Mutating a nanobody against a pyridoxamine 5'-phosphate oxidase family protein

The target is a pyridoxamine 5'-phosphate oxidase family protein from Leptotrichiaceae.

Target sequence: MDIKKEFETIMKDQAQIALATSVNDIPNVRITNFFYCGDSKALFFGSAKNSKKIEEFASNSHVAFTTVPKNESKYVRAQGIIKKSEKTVYDVKEAFVAKNPKMEFIIDNFGDNLDLFEIPLSEVTVTLENQEVHKLKL

Starting nanobody, numbered sequentially along the chain: QVQLQESGGGLVQAGGSLRLSCAASAAISSLNVVGWYRQAPGKERAAAAAAMRGVGRAAADSVKGRFTISRDNAKNTVYLQMNSLKPEDTAVYYCAAWPADVPDYDYWGQGTQVTVSS

A model of the two together, with the target as the first chain:
Amino acid sequence: MDIKKEFETIMKDQAQIALATSVNDIPNVRITNFFYCGDSKALFFGSAKNSKKIEEFASNSHVAFTTVPKNESKYVRAQGIIKKSEKTVYDVKEAFVAKNPKMEFIIDNFGDNLDLFEIPLSEVTVTLENQEVHKLKL
Amino acid sequence: QVQLQESGGGLVQAGGSLRLSCAASAAISSLNVVGWYRQAPGKERAAAAAAMRGVGRAAADSVKGRFTISRDNAKNTVYLQMNSLKPEDTAVYYCAAWPADVPDYDYWGQGTQVTVSS
Repeated sequence: MDIKKEFETIMKDQAQIALATSVNDIPNVRITNFFYCGDSKALFFGSAKNSKKIEEFASNSHVAFTTVPKNESKYVRAQGIIKKSEKTVYDVKEAFVAKNPKMEFIIDNFGDNLDLFEIPLSEVTVTLENQEVHKLKL
Repeated sequence: QVQLQESGGGLVQAGGSLRLSCAASAAISSLNVVGWYRQAPGKERAAAAAAMRGVGRAAADSVKGRFTISRDNAKNTVYLQMNSLKPEDTAVYYCAAWPADVPDYDYWGQGTQVTVSS
């Protein structure tokens, strides 16, 4: 069993996360697209500049997520510190489009109104089929 | 899941106009992006127009100036006004929409056929 390969497969194949935030002990959660970059060991997603979740990140950068499986029971969970990326959505367009082709038109036409956020990852929890749970240090 | 239902397609002469409608089962005011995609025979589905809430709207270069996307939150309906239609615009047109923070590629309509005769 190669847990790192299972992790990489999940992060490549699953398109969405449920991203949790907290402000003054009040949690919030929403679905967003993402991609994972193995070279930087970070998860990336775009957000509209006026989104409420950006205000939540500014107040408390501690976040958690789970990937959202569609036709399987495997998923990845992690906690991290979110930050606005120095890269733009244009810089990472190919990676976004590879996971969701609808992103091409959105980035090309609305990219000036999107910010790129990243969550560096150090440890993740991988849940496999039959509720087999593994922690993986990246 | 938001259900989307397109209508307004049909046969039209080149130079004519059509307005496509997309009725949504959930409030479109909660959707960050609404859009129209089309699939011509033998081609992949491609964007025709989209609108991002609070930002504006855009159309693909091939239809810019001829197609206009709009939405009516009170009627819970997305529109595509298609003017100066060309035979190249012949395609199945799909309404697409996604939640405030994320595109959800499962939010497609069933499509409506537009056929433009020369």

All structures and mutation effects here are computed predictions, not measurements.

Mutant 1. A100V and V102R change the binder's CDR3, where Ala100 has no lasting contact and Val102 rests on target Ile31, Thr32 and Asn33. Is this mutant predicted to bind less well than the starting design? Result: No, far better, and it becomes the incumbent. Val100 reaches target Leu114, Arg102 retains target Ile31 and Thr32, and binder Asp101 pairs its backbone with that of target Asn33. Added hydrophobic contact and a better seated loop may explain the gain, though neither mutation is tested alone.

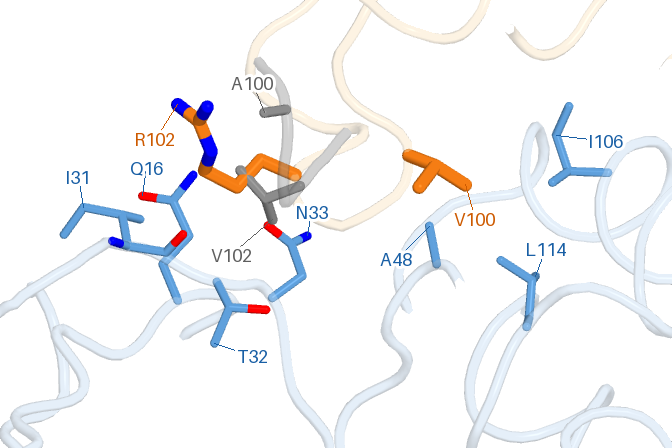
V102R and A100V near target Ile31, Thr32, Asn33 and Leu114, with old side chains gray, new ones orange and target residues blue. Each close-up shows one of several predicted models, with close polar atoms joined by dashes; the text follows the consensus of the predictions, so the two can differ.

Mutant 2. G56A alters a CDR2 glycine that grazes target Phe110. In CDR3, R102Y replaces the arginine on target Ile31 and Thr32, and D106E lengthens an aspartate salt-bridged to target Lys102. Would these mutations disrupt predicted binding? Result: Yes, severely. Tyr102 sits against target Gly46 and Met103 instead, and binder Val33 and Trp98 lose target Ile106. Ala56 and Glu106 preserve the old contacts, so the relocated ring is a plausible cause.

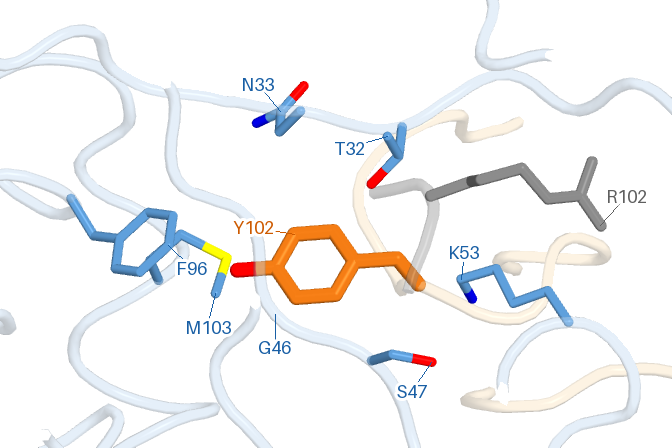
R102Y near target Thr32, Gly46 and Met103, with the old binder overlaid on the new pose.

Mutant 3. M52F enlarges a CDR2 residue touching target Phe110, and V100I enlarges the valine on target Leu114. Is affinity expected to increase? Result: No, a large decrease is expected. Phe52 adds target Ala48 and Leu114, while Ile100 trades Leu114 for target Ala48 and Ile106. The two larger side chains may be competing for the same space.

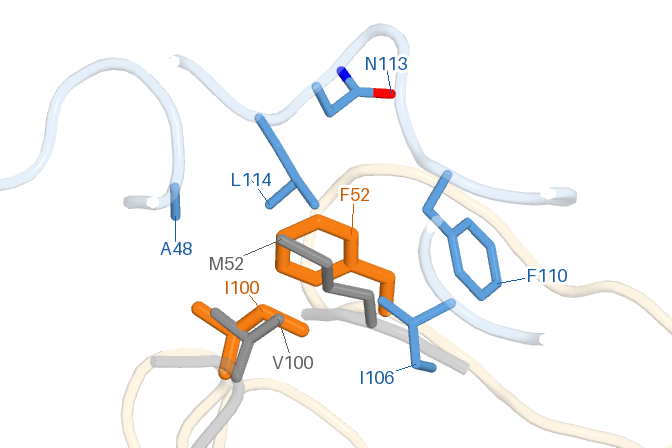
M52F and V100I with target Ala48, Ile106, Phe110 and Leu114.

Mutant 4. P103L replaces a CDR3 proline that nestles against target Asn33, Asn100 and Met103 and hydrogen-bonds through its backbone to target Lys102. D106E again alters the acid paired with that lysine. Does the modelled binder hold on any differently? Result: Yes, its predicted hold weakens. The salt bridge survives, but Leu103 touches target Leu114 instead and the binder settles in a different position. Proline's compact, rigid ring probably helps shape the loop for this site.

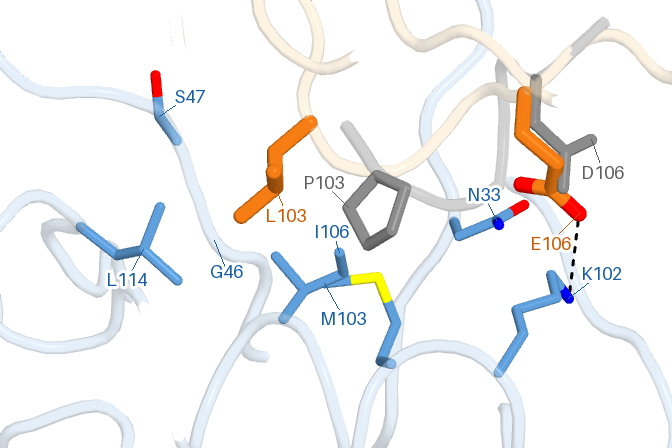
P103L and D106E near target Asn33, Lys102, Met103 and Leu114, with the old binder overlaid on the new pose.

Mutant 5. L31F changes a CDR1 residue with no consistent partner, and M52L changes the methionine on target Phe110. Does this hurt predicted binding? Result: No, it is essentially unchanged, and the incumbent stays. Phe31 finds no partner either, and Leu52 keeps the Phe110 contact, although binder Val55 loses it. Leucine seems a reasonable hydrophobic substitute for methionine here.

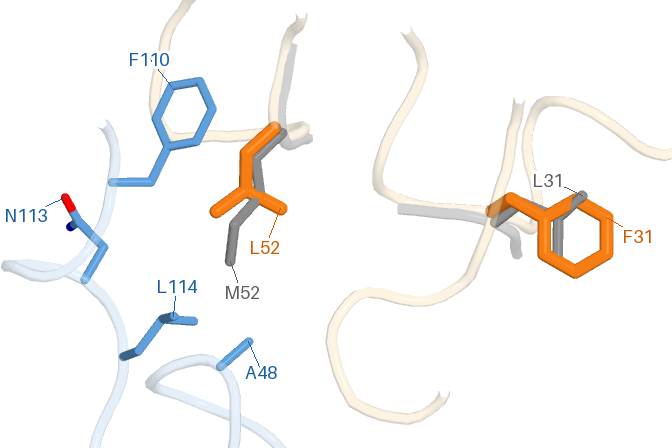
M52L and L31F, shown with target Ala48, Phe110 and Leu114.

Mutant 6. V55I enlarges a CDR2 valine on target Phe110 and Asn113. D101N and D106N neutralize the CDR3 aspartates paired with target Lys53 and Lys102, respectively. Would this mutant be expected to bind less well than the incumbent? Result: Yes, far less well. Both salt bridges vanish, although Asn101 keeps its backbone pairing with target Asn33, and Ile55 loses target Phe110. Removing negative charge opposite the lysines is a likely cost, but the mutations' effects cannot be separated.

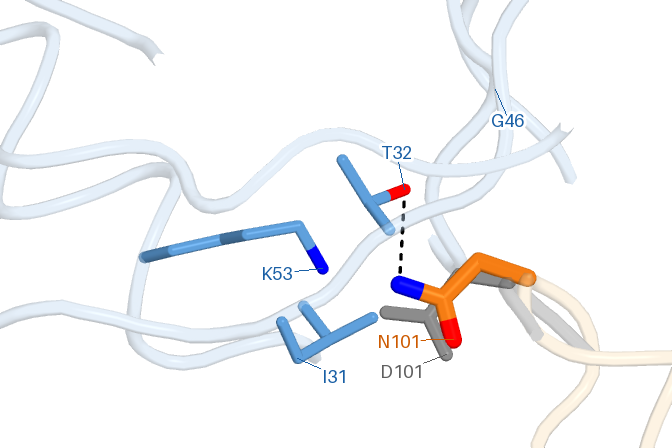
D101N with target Ile31, Thr32, Gly46 and Lys53.

Mutant 7. N32D in CDR1 and P99N in CDR3 replace residues without stable target contacts, while R57T replaces a CDR2 arginine that only brushes target Phe110. Would they disrupt modelled binding? Result: No, they are predicted to enhance it, and this becomes the incumbent. The new residues make little contact themselves, but binder Trp98 and Val100 gain target Met103, and Val100 also reaches target Ser47. The benefit may be indirect, through how the loops settle.

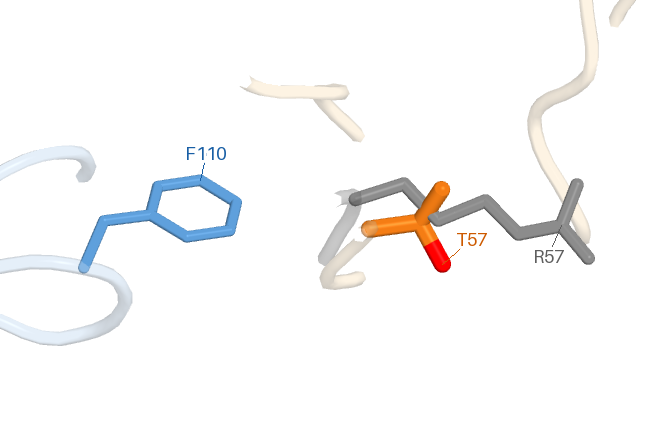
R57T beside target Phe110.

Mutant 8. A50W enlarges a CDR2 alanine on target Phe105, and V100S replaces the valine touching target Ser47, Met103 and Leu114. Should we expect higher affinity? Result: No, a large drop is predicted. Trp50 adds target Asn109 and Phe110, but Ser100 has no lasting contact, and binder Met52 loses target Ala48 and Leu114. Serine is probably too small and polar for this patch, and the tryptophan may also displace its neighbors.

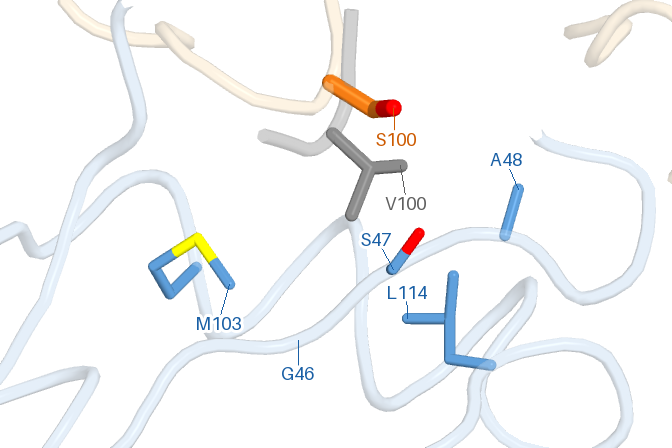
V100S with target Ser47, Met103 and Leu114.

Mutant 9. W98Y shrinks the CDR3 ring lying across target Lys102, Met103 and Ile106, and R102K replaces the arginine on target Ile31. Does the binder's predicted grip change? Result: Yes, it loosens. Tyr98 misses target Met103, as does binder Pro103, and the new lysine only skims target Ile31 and Asn33. Both swaps are conservative, which suggests that reach and shape matter beyond aromatic character or charge.

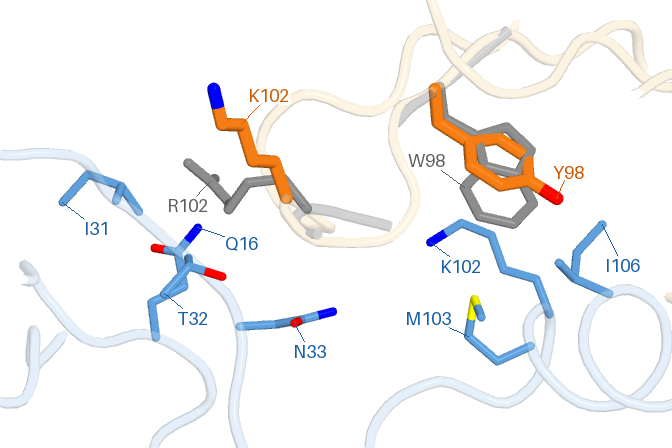
W98Y and R102K with target Ile31, Asn33, Lys102, Met103 and Ile106.

Mutant 10. G56T changes the glycine at the edge of target Phe110, V100K the valine on target Ser47, Met103 and Leu114, and D106H the aspartate paired with target Lys102. Do they hurt computed binding? Result: Yes, greatly. Lys100 leaves the valine's partners for target Ala48, His106 touches the target lysine without a salt bridge, Thr56 stays peripheral, and the binder repositions. A long, charged side chain likely suits the largely hydrophobic patch around Leu114 poorly.

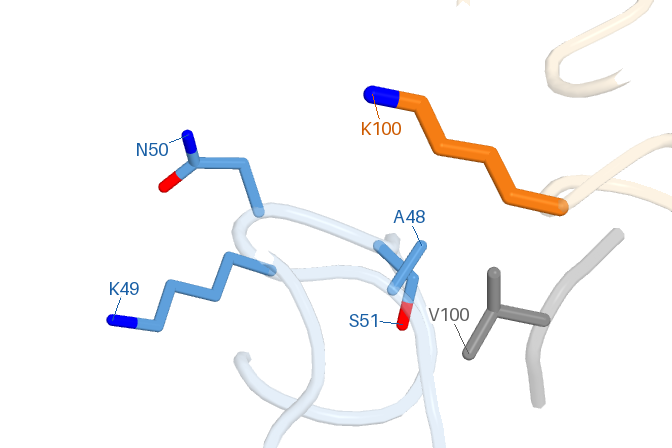
V100K near target Ala48, Lys49, Asn50 and Ser51, with the old binder overlaid on the new pose.

Mutant 11. V33A trims a CDR1 valine on target Ile106, and T57N changes a residue in slight contact with target Phe110. Is this mutant predicted to bind less well than the incumbent? Result: Yes, by a wide margin. Ala33 no longer reaches the target, and binder Trp98 loses target Lys102 and Met103. Since Asn57 remains marginal, the likelier cause is the missing valine, which may support the packing against this helix.

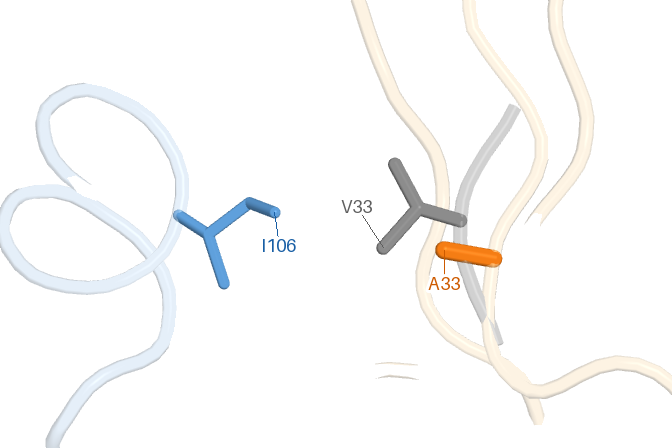
V33A beside target Ile106.

Mutant 12. A59W enlarges a CDR2 alanine that grazes target Phe105, and W98L replaces the tryptophan on target Lys102, Met103 and Ile106. Would predicted binding be disrupted? Result: Yes, severely. Leu98 retains only a faint contact with target Lys102, binder Tyr37 loses that lysine, and Trp59 still only grazes Phe105. Leucine apparently cannot cover the helix as the broad indole ring does.

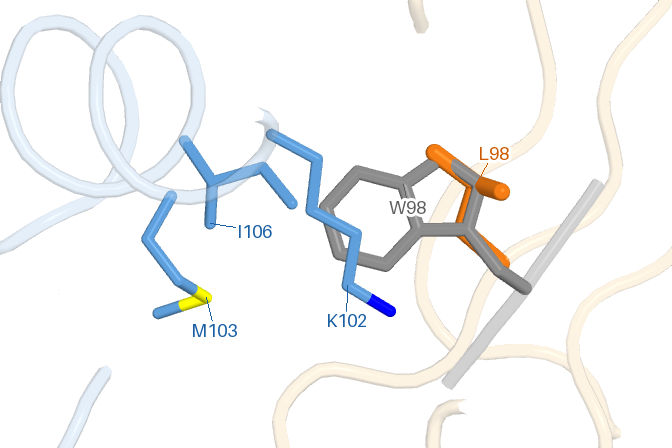
W98L with target Lys102, Met103 and Ile106.

Mutant 13. A59K changes the same alanine near target Phe105, and D104K reverses the charge of a CDR3 aspartate hydrogen-bonded to target Gln16 and Asn33. Is an increase in affinity expected? Result: No, a decrease is expected. Lys104 instead touches target Ala15 and bonds to the backbone of target Lys99, while Lys59 hardly engages. The new contacts may not repay the lost bonds, and extra positive charge may be unwelcome near the target's lysines.

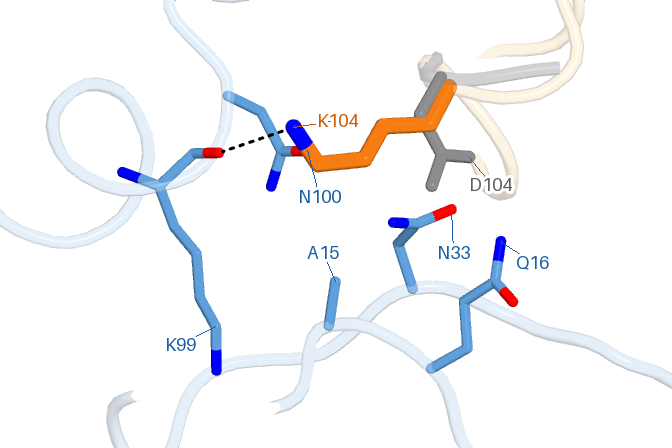
D104K with target Ala15, Gln16, Asn33 and Lys99.

Mutant 14. M52F replaces the methionine now touching target Ala48, Phe110 and Leu114, and W98D replaces the tryptophan on target Lys102, Met103 and Ile106. Does the modelled binder hold on any differently? Result: Yes, its predicted hold is far weaker. Phe52 keeps the same partners, and Asp98 gains a salt bridge to target Lys102 and a hydrogen bond to target Asn100. However, both Asp98 and binder Val100 lose target Met103. Polar links seem a poor substitute for the indole's surface, though Phe52 may share the blame.

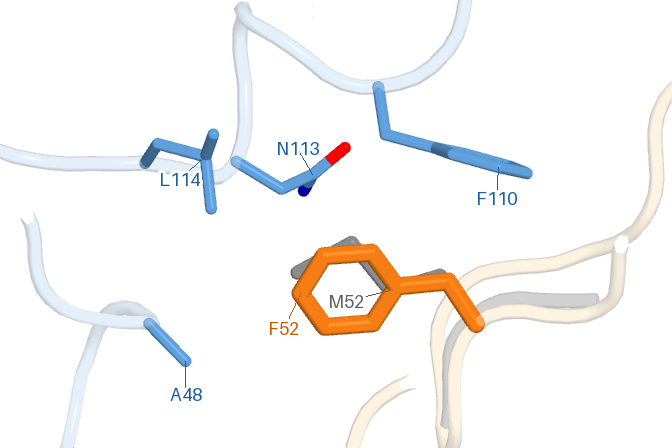
M52F with target Ala48, Phe110, Asn113 and Leu114.

Mutant 15. M52L changes the methionine on target Ala48, Phe110 and Leu114, and D106S changes the aspartate salt-bridged to target Lys102. Does this hurt predicted binding? Result: No, it helps, and this becomes the incumbent. Leu52 keeps only target Phe110, Ser106 hydrogen-bonds to the lysine, and binder Asp104 engages target Asn33 more closely. That salt bridge appears dispensable. M52L was part of a neutral pair in mutant 5, which hints at a role for Ser106, but the background differs.

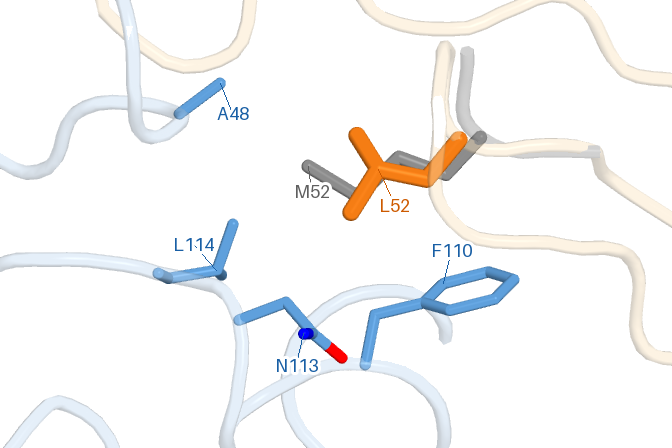
M52L with target Ala48, Phe110, Asn113 and Leu114.

Mutant 15 is the best design overall, carrying N32D, M52L, R57T, P99N, A100V, V102R and D106S. It is predicted to bind far better than the starting nanobody, and its interface is modelled with confidence.

Final sequence: QVQLQESGGGLVQAGGSLRLSCAASAAISSLDVVGWYRQAPGKERAAAAAALRGVGTAAADSVKGRFTISRDNAKNTVYLQMNSLKPEDTAVYYCAAWNVDRPDYSYWGQGTQVTVSS

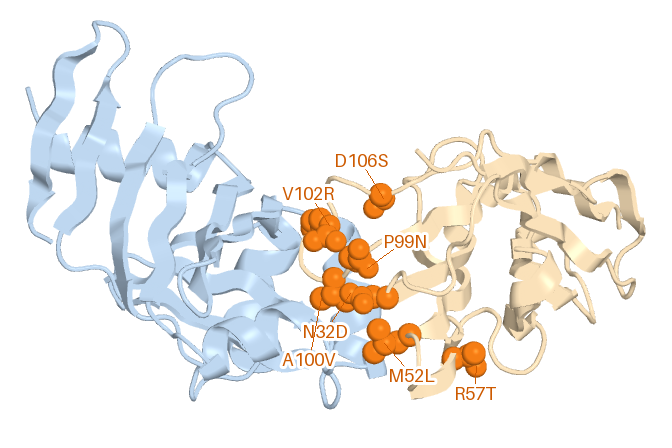
The final complex, with the target pale blue, the binder pale orange and side chains that differ from the start as orange spheres.

What does this target want from a binder? The predictions favor close hydrophobic cover of its helical surface from Lys102 to Phe110. Binder Trp98 supplies a broad ring, with Val33 joining it on target Ile106 and framework Tyr37 and Trp108 lying against target Lys102. Small or medium side chains at binder positions 47, 50, 52, 55 and 58 cover target Phe105 and Phe110.

Along the target's strands, the predictions favor a compact valine at binder position 100, proline at 103, and aspartates at 101 and 104. Asp101 pairs with target Lys53 and the backbone of Asn33, while Asp104 bonds to target Gln16, Asn33 and Asn100. Serine suffices at binder position 106. Arg102 is retained, but it has no firm contact in the final complex to explain a preference for it.

The predictions argue against shrinking binder Val33 or Trp98, placing large rings at 50, 52 or 102, replacing Val100 with serine, isoleucine or lysine, and giving up Pro103 or the acids at 101 and 104. Every mutant combines mutations, so these preferences are inferences, best supported at positions 98 and 100, where several different replacements point the same way.